Refining an antibody Fv against a Streptomyces BetR domain-containing protein

The target is a BetR domain-containing protein from Streptomyces, possibly just one domain of it. The site is largely helical, with adjoining loops and the C-terminal tail, and it mixes acidic side chains with hydrophobic patches.

Target sequence: MSSLSGRLRASIAAVMFQTGQTQRDLALVLGVTQGQVSRRQTGTASWSLQDCEVLAAHWGIDPLDLLAGPTQATEALPAREQTS

Starting Fv: VH: EVKLVESGGDLVKPGGSLKLSCAASGFTFSDYFMSWVRQTPDKRLEWVATISKKSGSTYYPDSVKGRFTISRDNAKNTLYLQIDSLKSEDTAIYFCARNGSANIMGYWGQGTSVTVSS VL: DIVMTQSPATLSVTPGDRVSLSCRASQTIRDYLHWYQQKSHESPRLLIKFASTLVSGIPSRFSGSGSGSDFTLSINSVEPEDVGVYYCQNSLSYILTFGGGTKLEIK

Backbone model:
């Protein structure tokens, strides 16, 4: 199991918590189903590099910070961010 | 005062190449995603490239992918757009823009004009 | 790509009129919709962010409404300085798309 893959899942979870976004919100951004997002977040499917790039652009954080882990990802969030 | 100044627009032949520059000042350049947006003669706006803060990723629409390369030099506060294999459809005014949250473009330069003509 | 359709293409009005400009997205974009004004020989200027949030320094006669796929920019009393082209922009994902614009002109 790759520590990078686990770090990416942790980063995505942390940013979702901080922004108040749901897996349904991410599914809309990625153009996939909520079930596909759920499988990626539980680790039964992989987050692709393209998924990482899409989510990073959506959140306004560099994908390098998203890959670095939850602390780096949340600290990189813009001061004003989208909330639902 | 946020300022973006584009340069490098020219009259070029089809198949040629051109590199545009955008000089940024009045803000911490490395804190922002940056974009290029072009305006064609019919006044339509078309986003053509975005780059992340640390150049971790670049983003393009399919219409320009493979021909356009966005880059940045954070030490020089400069954004670039390399345009290869120029086509007549690339004739436009090219704007440099700073992306805010959710890719809102609150600051634009005045643009630099590219004309592709035989 | 999410197609943004603006209507009407051109709107001719008298100063003081209330006007509404329409923007429709080909799929839901929630409130990731922003409005820009471009006056002749100028670059675009951000007016409204997130469908309805007026940008600081923009006159209060401008307002935005809508969510999902149908959005409206309203000017409650048009002034001669409002002449220009108005664009909506989708930013739901990394592919940013603009509407074709609505040209506002004075009769």
């Amino acid at each position: 199991m790759s520590s990078l893959s686990g770090r990416l899942r942790a980063s995505i979870a942390a940013v979702m918590f901080q922004t108040g976004q749901t897996q349904r919100d991410l599914a809309l951004v990625l153009g996939v189903t909520q079930g596909q997002v759920s499988r990626r977040q539980t680790g039964t499917a992989s987050w692709s590099l393209q998924d990482c790039e899409v989510l990073a652009a959506h959140w306004g954080i560099d994908p390098l910070d998203l890959l670095a882990g939850p602390t780096q990802a949340t600290e990189a969030l813009p001061a004003r961010e989208q909330t639902s | 005062e946020v300022k973006l100044v584009e340069s490098g627009g020219d009259l070029v032949k089809p198949g040629g190449s051109l590199k545009l520059s955008c000089a940024a000042s009045g803000f911490t350049f490395s804190d922002y995603f940056m974009s290029w947006v072009r305006q064609t003669p019919d006044k339509r706006l078309e986003w053509v490239a975005t780059i992340s803060k640390k150049s971790g990723s670049t983003y393009y629409p399919d219409s320009v992918k493979g021909r356009f390369t966005i880059s940045r030099d954070n030490a020089k506060n400069t954004l670039y757009l390399q345009i290869d294999s120029l086509k007549s459809e690339d004739t436009a005014i090219y704007f440099c823009a700073r992306n805010g949250s959710a890719n809102i473009m609150g600051y634009w330069g005045q643009g630099t004009s590219v004309t592709v003509s035989s | 790509d999410i197609v943004m359709t603006q209507s009407p293409a051109t709107l001719s009005v008298t100063p003081g009129d209330r006007v509404s400009l329409s923007c429709r997205a080909s799929q839901t974009i929630r409130d990731y919709l922003h409005w820009y004004q471009q006056k002749s020989h100028e670059s675009p200027r951000l007016l409204i962010k997130f469908a309805s949030t007026l940008v600081s320094g923009i006159p209060s006669r401008f307002s935005g409404s809508g969510s999902g796929s149908d959005f409206t920019l309203s000017i409650n009393s048009v002034e001669p300085e409002d002449v220009g082209v108005y664009y909506c922009q989708n930013s739901l994902s990394y592919i940013l798309t603009f509407g074709g614009g609505t040209k506002l002109e004075i009769k």

Numbering runs sequentially along each chain rather than by an antibody scheme. Antibody residues are marked heavy-chain or light-chain, and all others are the target's. Every structure and verdict here comes from computer prediction, with nothing measured at the bench. Each round edits the working design, the best so far, and is judged against it.

Round 1. Heavy-chain S57N and Y59Q alter two CDR-H2 residues that hydrogen-bond to Glu53 and pack against it, the serine also touching Pro63 and the tyrosine Ala57. The pair is expected to hurt badly. No reliable pose emerges. Losing the aromatic ring may remove support along this helix, though either edit could be responsible.

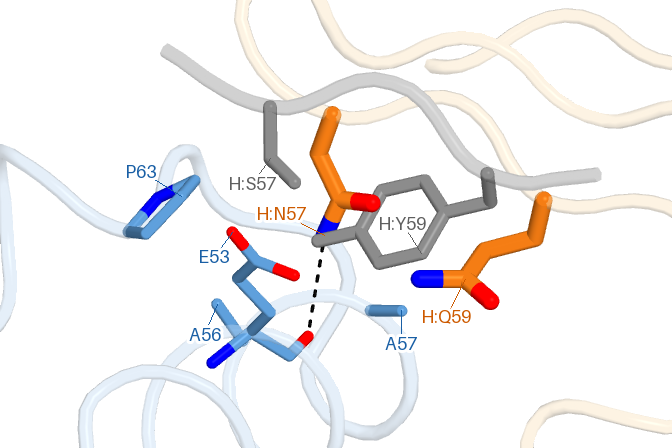
Heavy-chain S57N and Y59Q near Glu53, Ala57 and Pro63, with old side chains gray, new ones orange and target residues blue. Dashes in these pictures mark polar contacts in a single prediction; the text counts only contacts that most of the models share.

Round 2. Heavy-chain F33L replaces a CDR-H1 ring lying across Ala57, Gly60, Ile61 and Asp62, while light-chain D31E lengthens a residue with no stable contact. This is expected to hurt. The pose shifts, the leucine touches only Gly60 and Pro78, and heavy-chain Lys53 loses its bonds to Gly60 and Asp62. Leucine probably cannot cover the same broad surface.

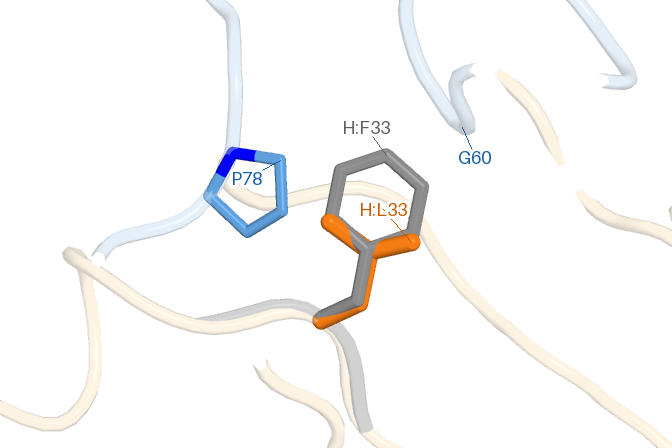
Heavy-chain F33L with Gly60 and Pro78, the old binder overlaid on the new pose.

Round 3. Heavy-chain G56E and S57L come with light-chain R30Q. The glycine's backbone bonds to Asp62, the serine meets Glu53 and Pro63, and the arginine forms a salt bridge with Asp25 and rests on Leu28. Together they are expected to hurt severely. The complex cannot be modelled with confidence, but a new glutamate near acidic Asp62 is one plausible cause.

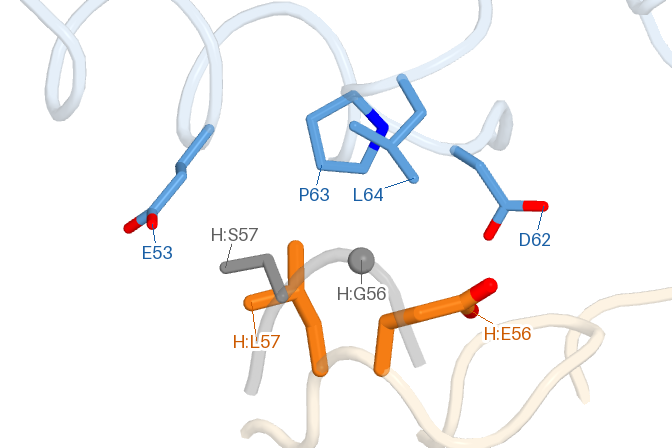
Heavy-chain S57L and G56E beside Glu53, Asp62, Pro63 and Leu64.

Round 4. Heavy-chain S52M replaces a serine hydrogen-bonded to Asp62. Light-chain D31A trims a residue without a steady partner, and light-chain L92Y enlarges one that touches Leu28 and bonds to His58 through its backbone. Again the set is expected to hurt greatly. Without a dependable pose, crowding by methionine or tyrosine is only a guess.

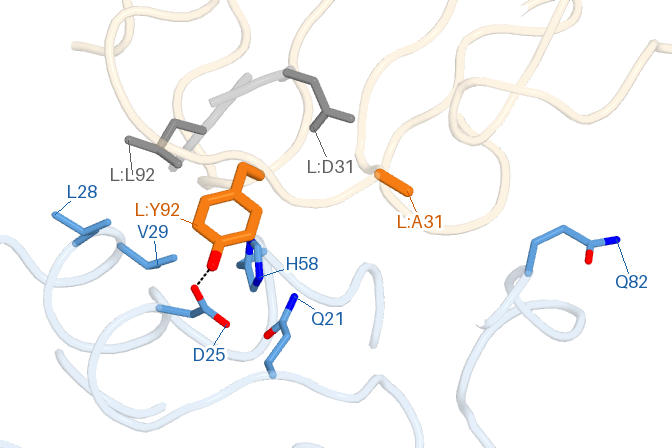
Light-chain L92Y and D31A with Gln21, Leu28, Val29 and His58.

Round 5. Heavy-chain K54L removes a lysine that forms a salt bridge with Asp65 and both packs and backbone-bonds with Asp62. Light-chain S93V removes a hydroxyl bonded to the Val29 backbone. These edits are expected to hurt a great deal. The leucine only grazes Asp62, and the valine packs on Val29 without a bond. Leucine likely makes a poor neighbour for two carboxylates.

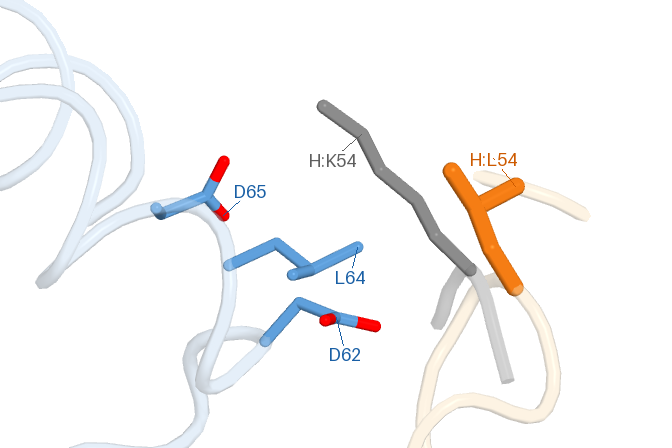
Heavy-chain K54L next to Asp62, Leu64 and Asp65.

Round 6. Light-chain F50L takes away a ring resting on Arg80, and light-chain S93I replaces the serine bonded to Val29. The combination is expected to hurt. Isoleucine packs on Val29, but the leucine finds no lasting contact. A flat aromatic face suits arginine, so its loss may contribute.

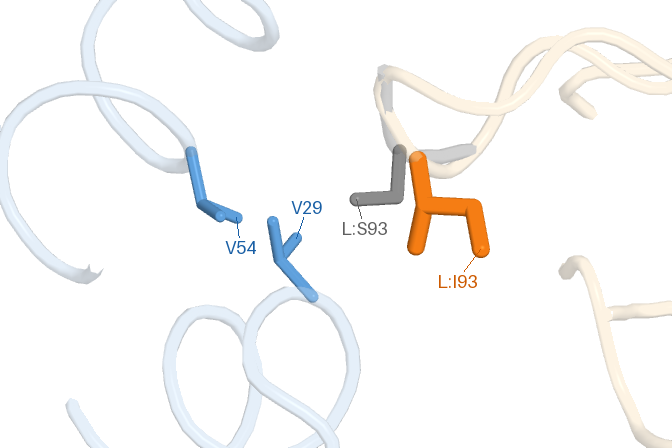
Light-chain S93I beside Val29 and Val54.

Round 7. Heavy-chain K54L returns with light-chain R30Y and S93P, changing the partners of Asp62 and Asp65, of Asp25 and Leu28, and of Val29, respectively. The trio is expected to hurt heavily. No trustworthy pose results. Two positive charges facing acids disappear and proline constrains CDR-L3, but these effects cannot be separated.

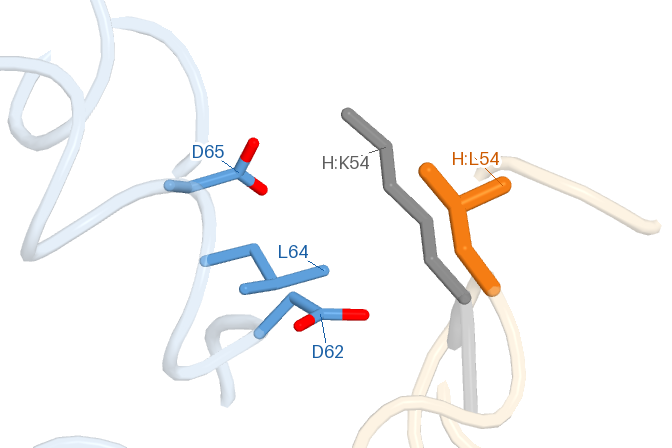
Heavy-chain K54L with Asp62, Leu64 and Asp65.

Round 8. Heavy-chain F33W enlarges the ring covering Ala57 and Gly60 to Asp62, while light-chain Y32I removes one packed on His58. This pairing is expected to hurt substantially. Tryptophan reaches Ala56 and Pro63 and bonds to the Gly60 backbone, yet heavy-chain Lys53 and Gly56 lose hydrogen bonds and the isoleucine hardly reaches His58. The bigger ring may displace CDR-H2, so added contacts need not mean a better fit.

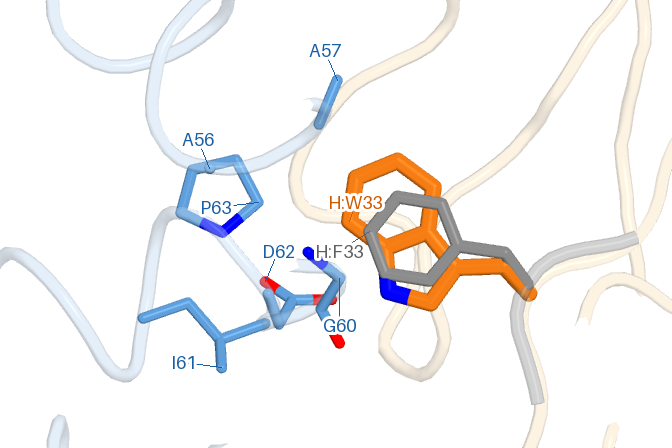
Heavy-chain F33W over Ala56, Ala57 and Gly60 to Pro63.

Round 9. Heavy-chain R98N and N99R exchange two CDR-H3 residues with no stable target contact, and light-chain R30L replaces the arginine meeting Asp25 and Leu28. The set is expected to help, and all three edits enter the working design. Leucine packs on both target residues, the new arginine brushes Ala57, and light-chain Asp31 gains a salt bridge with Arg80. That bridge may offset the lost one, though no single edit can take the credit.

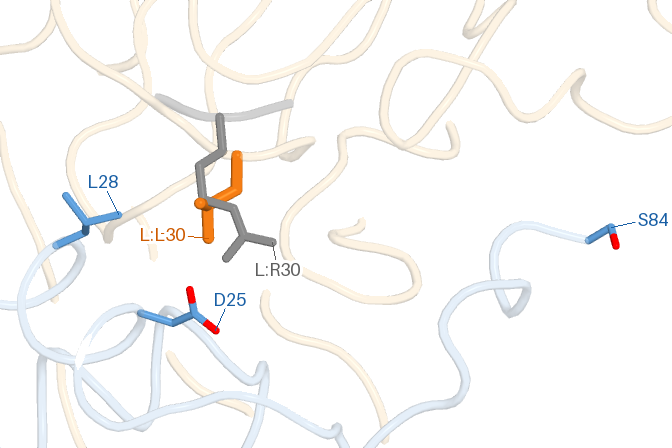
Light-chain R30L with Asp25, Leu28 and Ser84.

Round 10. Heavy-chain Y59F deletes the hydroxyl bonded to the Glu53 backbone. Heavy-chain S101A deletes another from a serine that now bonds to the Ala79 and Arg80 backbones and packs on Arg80. The two are expected to hurt. Phenylalanine still packs on Glu53 and Ala57, while alanine touches Pro78 and Arg80 and makes a backbone bond with Gln82. The missing tyrosine bond is one candidate explanation.

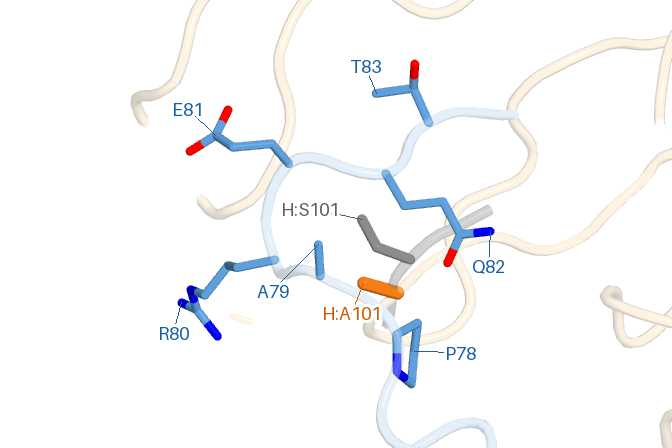
Heavy-chain S101A along the tail from Pro78 to Thr83.

Round 11. Heavy-chain G106D changes a glycine that skims Thr83, and light-chain L30K replaces the leucine against Asp25 and Leu28. Little difference is expected, so the working design stands. The aspartate has no steady partner, while lysine restores the Asp25 salt bridge and still packs on Leu28. Charge at this light-chain position seems optional.

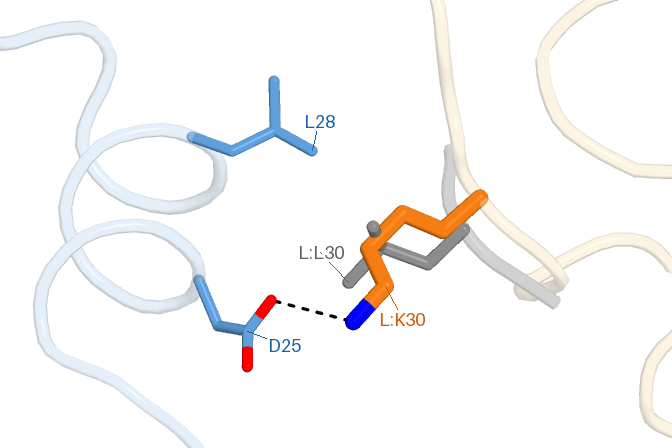
Light-chain L30K facing Asp25 and Leu28.

Round 12. Heavy-chain G56F and S57N join light-chain S93W, enlarging small residues bonded to Asp62, Glu53 and Val29, respectively. They are expected to hurt sharply. Phenylalanine reaches Leu64 but the Asp62 bond goes, asparagine keeps the Glu53 bond, and tryptophan scarcely meets Val29. Heavy-chain Phe33 and Ser52 also lose packing, suggesting that the added bulk unseats the Fv.

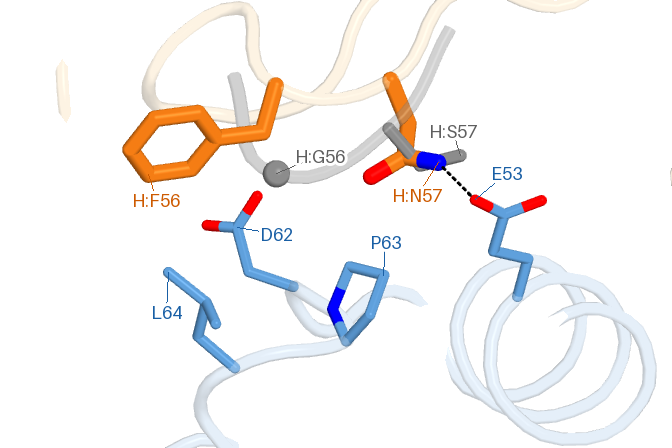
Heavy-chain S57N and G56F near Glu53, Asp62, Pro63 and Leu64.

Round 13. Heavy-chain F33L again replaces the ring across Ala57 and Gly60 to Asp62, this time with light-chain Y32F, at a tyrosine that packs on His58 and now bonds to Gln21. The pair is expected to hurt considerably. Leucine retains only Gly60 and Ile61, and phenylalanine keeps His58 but cannot bond to Gln21. As in both earlier changes to heavy-chain Phe33, heavy-chain Lys53 loses its Gly60 bond, so that ring probably helps position CDR-H2.

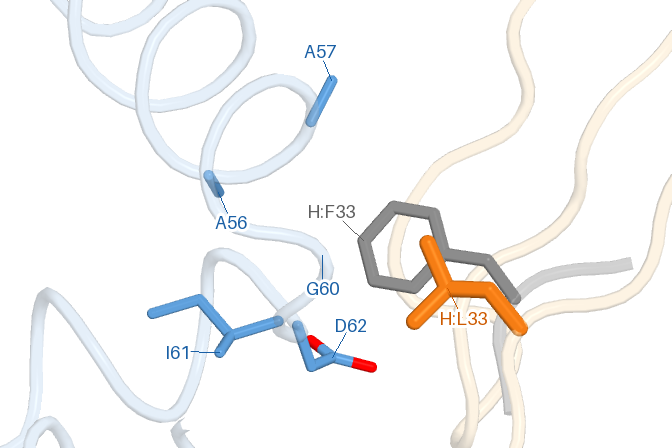
Heavy-chain F33L beside Ala56, Ala57, Gly60, Ile61 and Asp62.

Round 14. Heavy-chain G106A adds a methyl to the glycine just touching Thr83, and light-chain S93T adds one to the serine bonded to Val29. The expected effect is neutral, and neither is kept. Alanine packs on Thr83, and threonine swaps the Val29 bond for packing. That bond therefore looks dispensable, and the losses in rounds 5 and 6 may owe more to the accompanying edits.

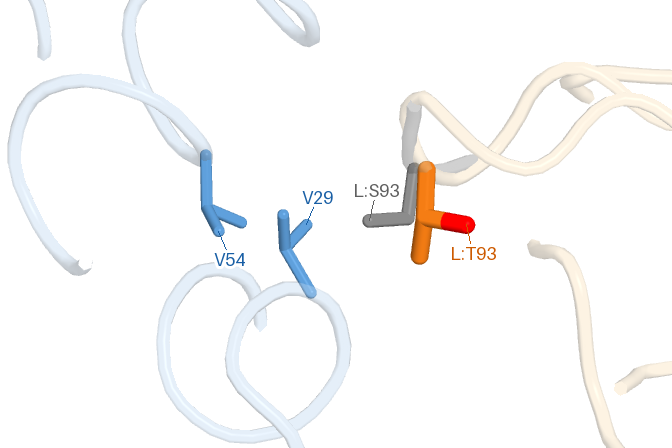
Light-chain S93T with Val29 and Val54.

Round 15. Heavy-chain K54H replaces the lysine engaging Asp62 and Asp65, and heavy-chain S57I the serine that bonds to Glu53 and touches Pro63. No real change is expected, leaving the working design as it is. Histidine keeps the Asp62 contacts without the salt bridge, and isoleucine packs on Glu53 and Pro63. New bonds from heavy-chain Ser55 to Asp62 may compensate for the lost polar contacts.

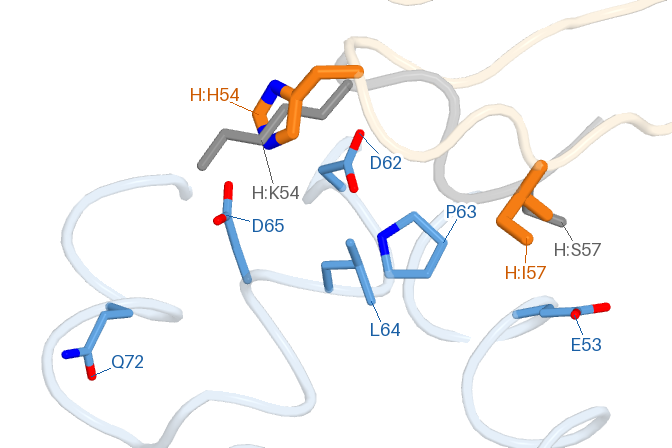
Heavy-chain K54H and S57I among Glu53, Asp62, Pro63 and Asp65.

Round 16. Heavy-chain S101G removes the serine side chain engaging Ala79 and Arg80, while heavy-chain A102Y enlarges an alanine in faint contact with Pro78. This is expected to help, and both edits are carried forward. Tyrosine packs on His58, Trp59 and Arg80 and forms a backbone-to-backbone bond with His58, while glycine makes only glancing contacts. The ring probably fills unused space among these flat side chains, with glycine perhaps letting the loop adjust.

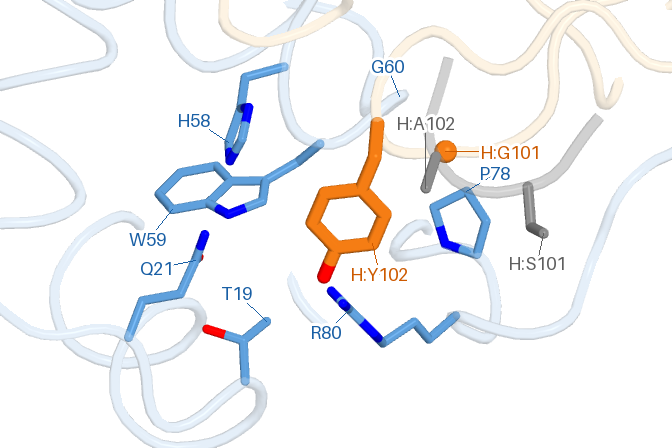
Heavy-chain A102Y and S101G with His58, Trp59, Pro78 and Arg80.

Round 17. Heavy-chain K54S shortens the lysine that contacts Asp62 and pairs with Asp65. Heavy-chain G56T replaces a glycine now only brushing Asp62, Pro63 and Leu64. These edits are expected to help, and the working design takes both. Serine bonds to Asp62 through both backbone and side chain, and threonine packs on Leu64, although heavy-chain Ser52 loses Asp62 and heavy-chain Lys53 loses Ala76. Compact polar residues seem to fit this turn without needing the salt bridge.

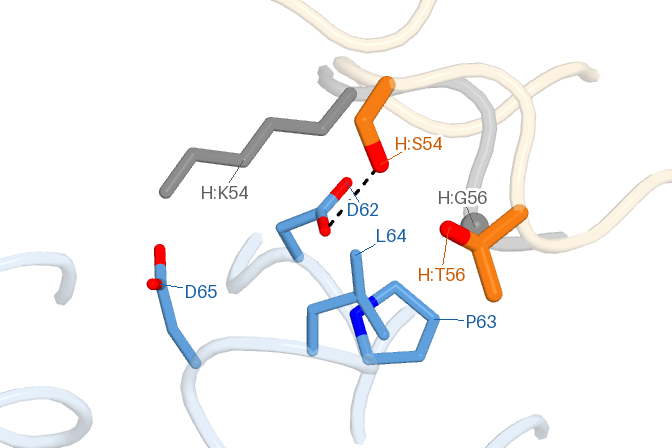
Heavy-chain K54S and G56T against Asp62, Pro63, Leu64 and Asp65.

The best design overall is the one from round 17, carrying heavy-chain K54S, G56T, R98N, N99R, S101G and A102Y, plus light-chain R30L. It is predicted to be far better than the start, with a confidently modelled interface.

Final Fv: VH: EVKLVESGGDLVKPGGSLKLSCAASGFTFSDYFMSWVRQTPDKRLEWVATISKSSTSTYYPDSVKGRFTISRDNAKNTLYLQIDSLKSEDTAIYFCANRGGYNIMGYWGQGTSVTVSS VL: DIVMTQSPATLSVTPGDRVSLSCRASQTILDYLHWYQQKSHESPRLLIKFASTLVSGIPSRFSGSGSGSDFTLSINSVEPEDVGVYYCQNSLSYILTFGGGTKLEIK

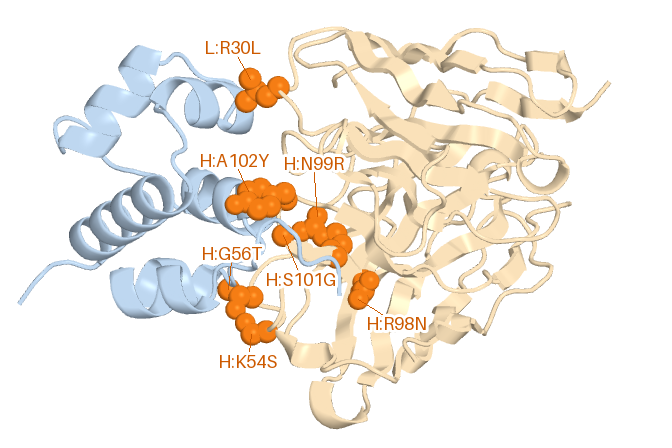
The final complex, with the target pale blue, the binder pale orange and side chains that differ from the start as orange spheres.

For this target, the predictions favor aromatic coverage of the stretch from Glu53 to Asp62. Heavy-chain Phe33 spans Ala56, Ala57 and Gly60 to Asp62, and heavy-chain Tyr59 holds Glu53. Heavy-chain Tyr102, next to a glycine, packs on His58, Trp59 and Arg80, while light-chain Tyr32 meets His58 and Gln21. Around Asp62 and Leu64, the preference is for small polar residues at heavy-chain 54 and 56, with heavy-chain Lys53 bonding to the Gly60 backbone.

Leu28 is covered by light-chain Leu92 and by leucine or lysine at light-chain 30. In the tail, Arg80 is met by the ring of light-chain Phe50 and the charge of light-chain Asp31, and Glu81 by light-chain Lys49.

The predictions argue against resizing heavy-chain Phe33, putting leucine at heavy-chain 54, placing an acid or a large ring at heavy-chain 56, adding much bulk at light-chain 93, or stripping hydroxyls from the interface tyrosines. Since every round combines edits, these preferences are inferences from patterns rather than isolated effects.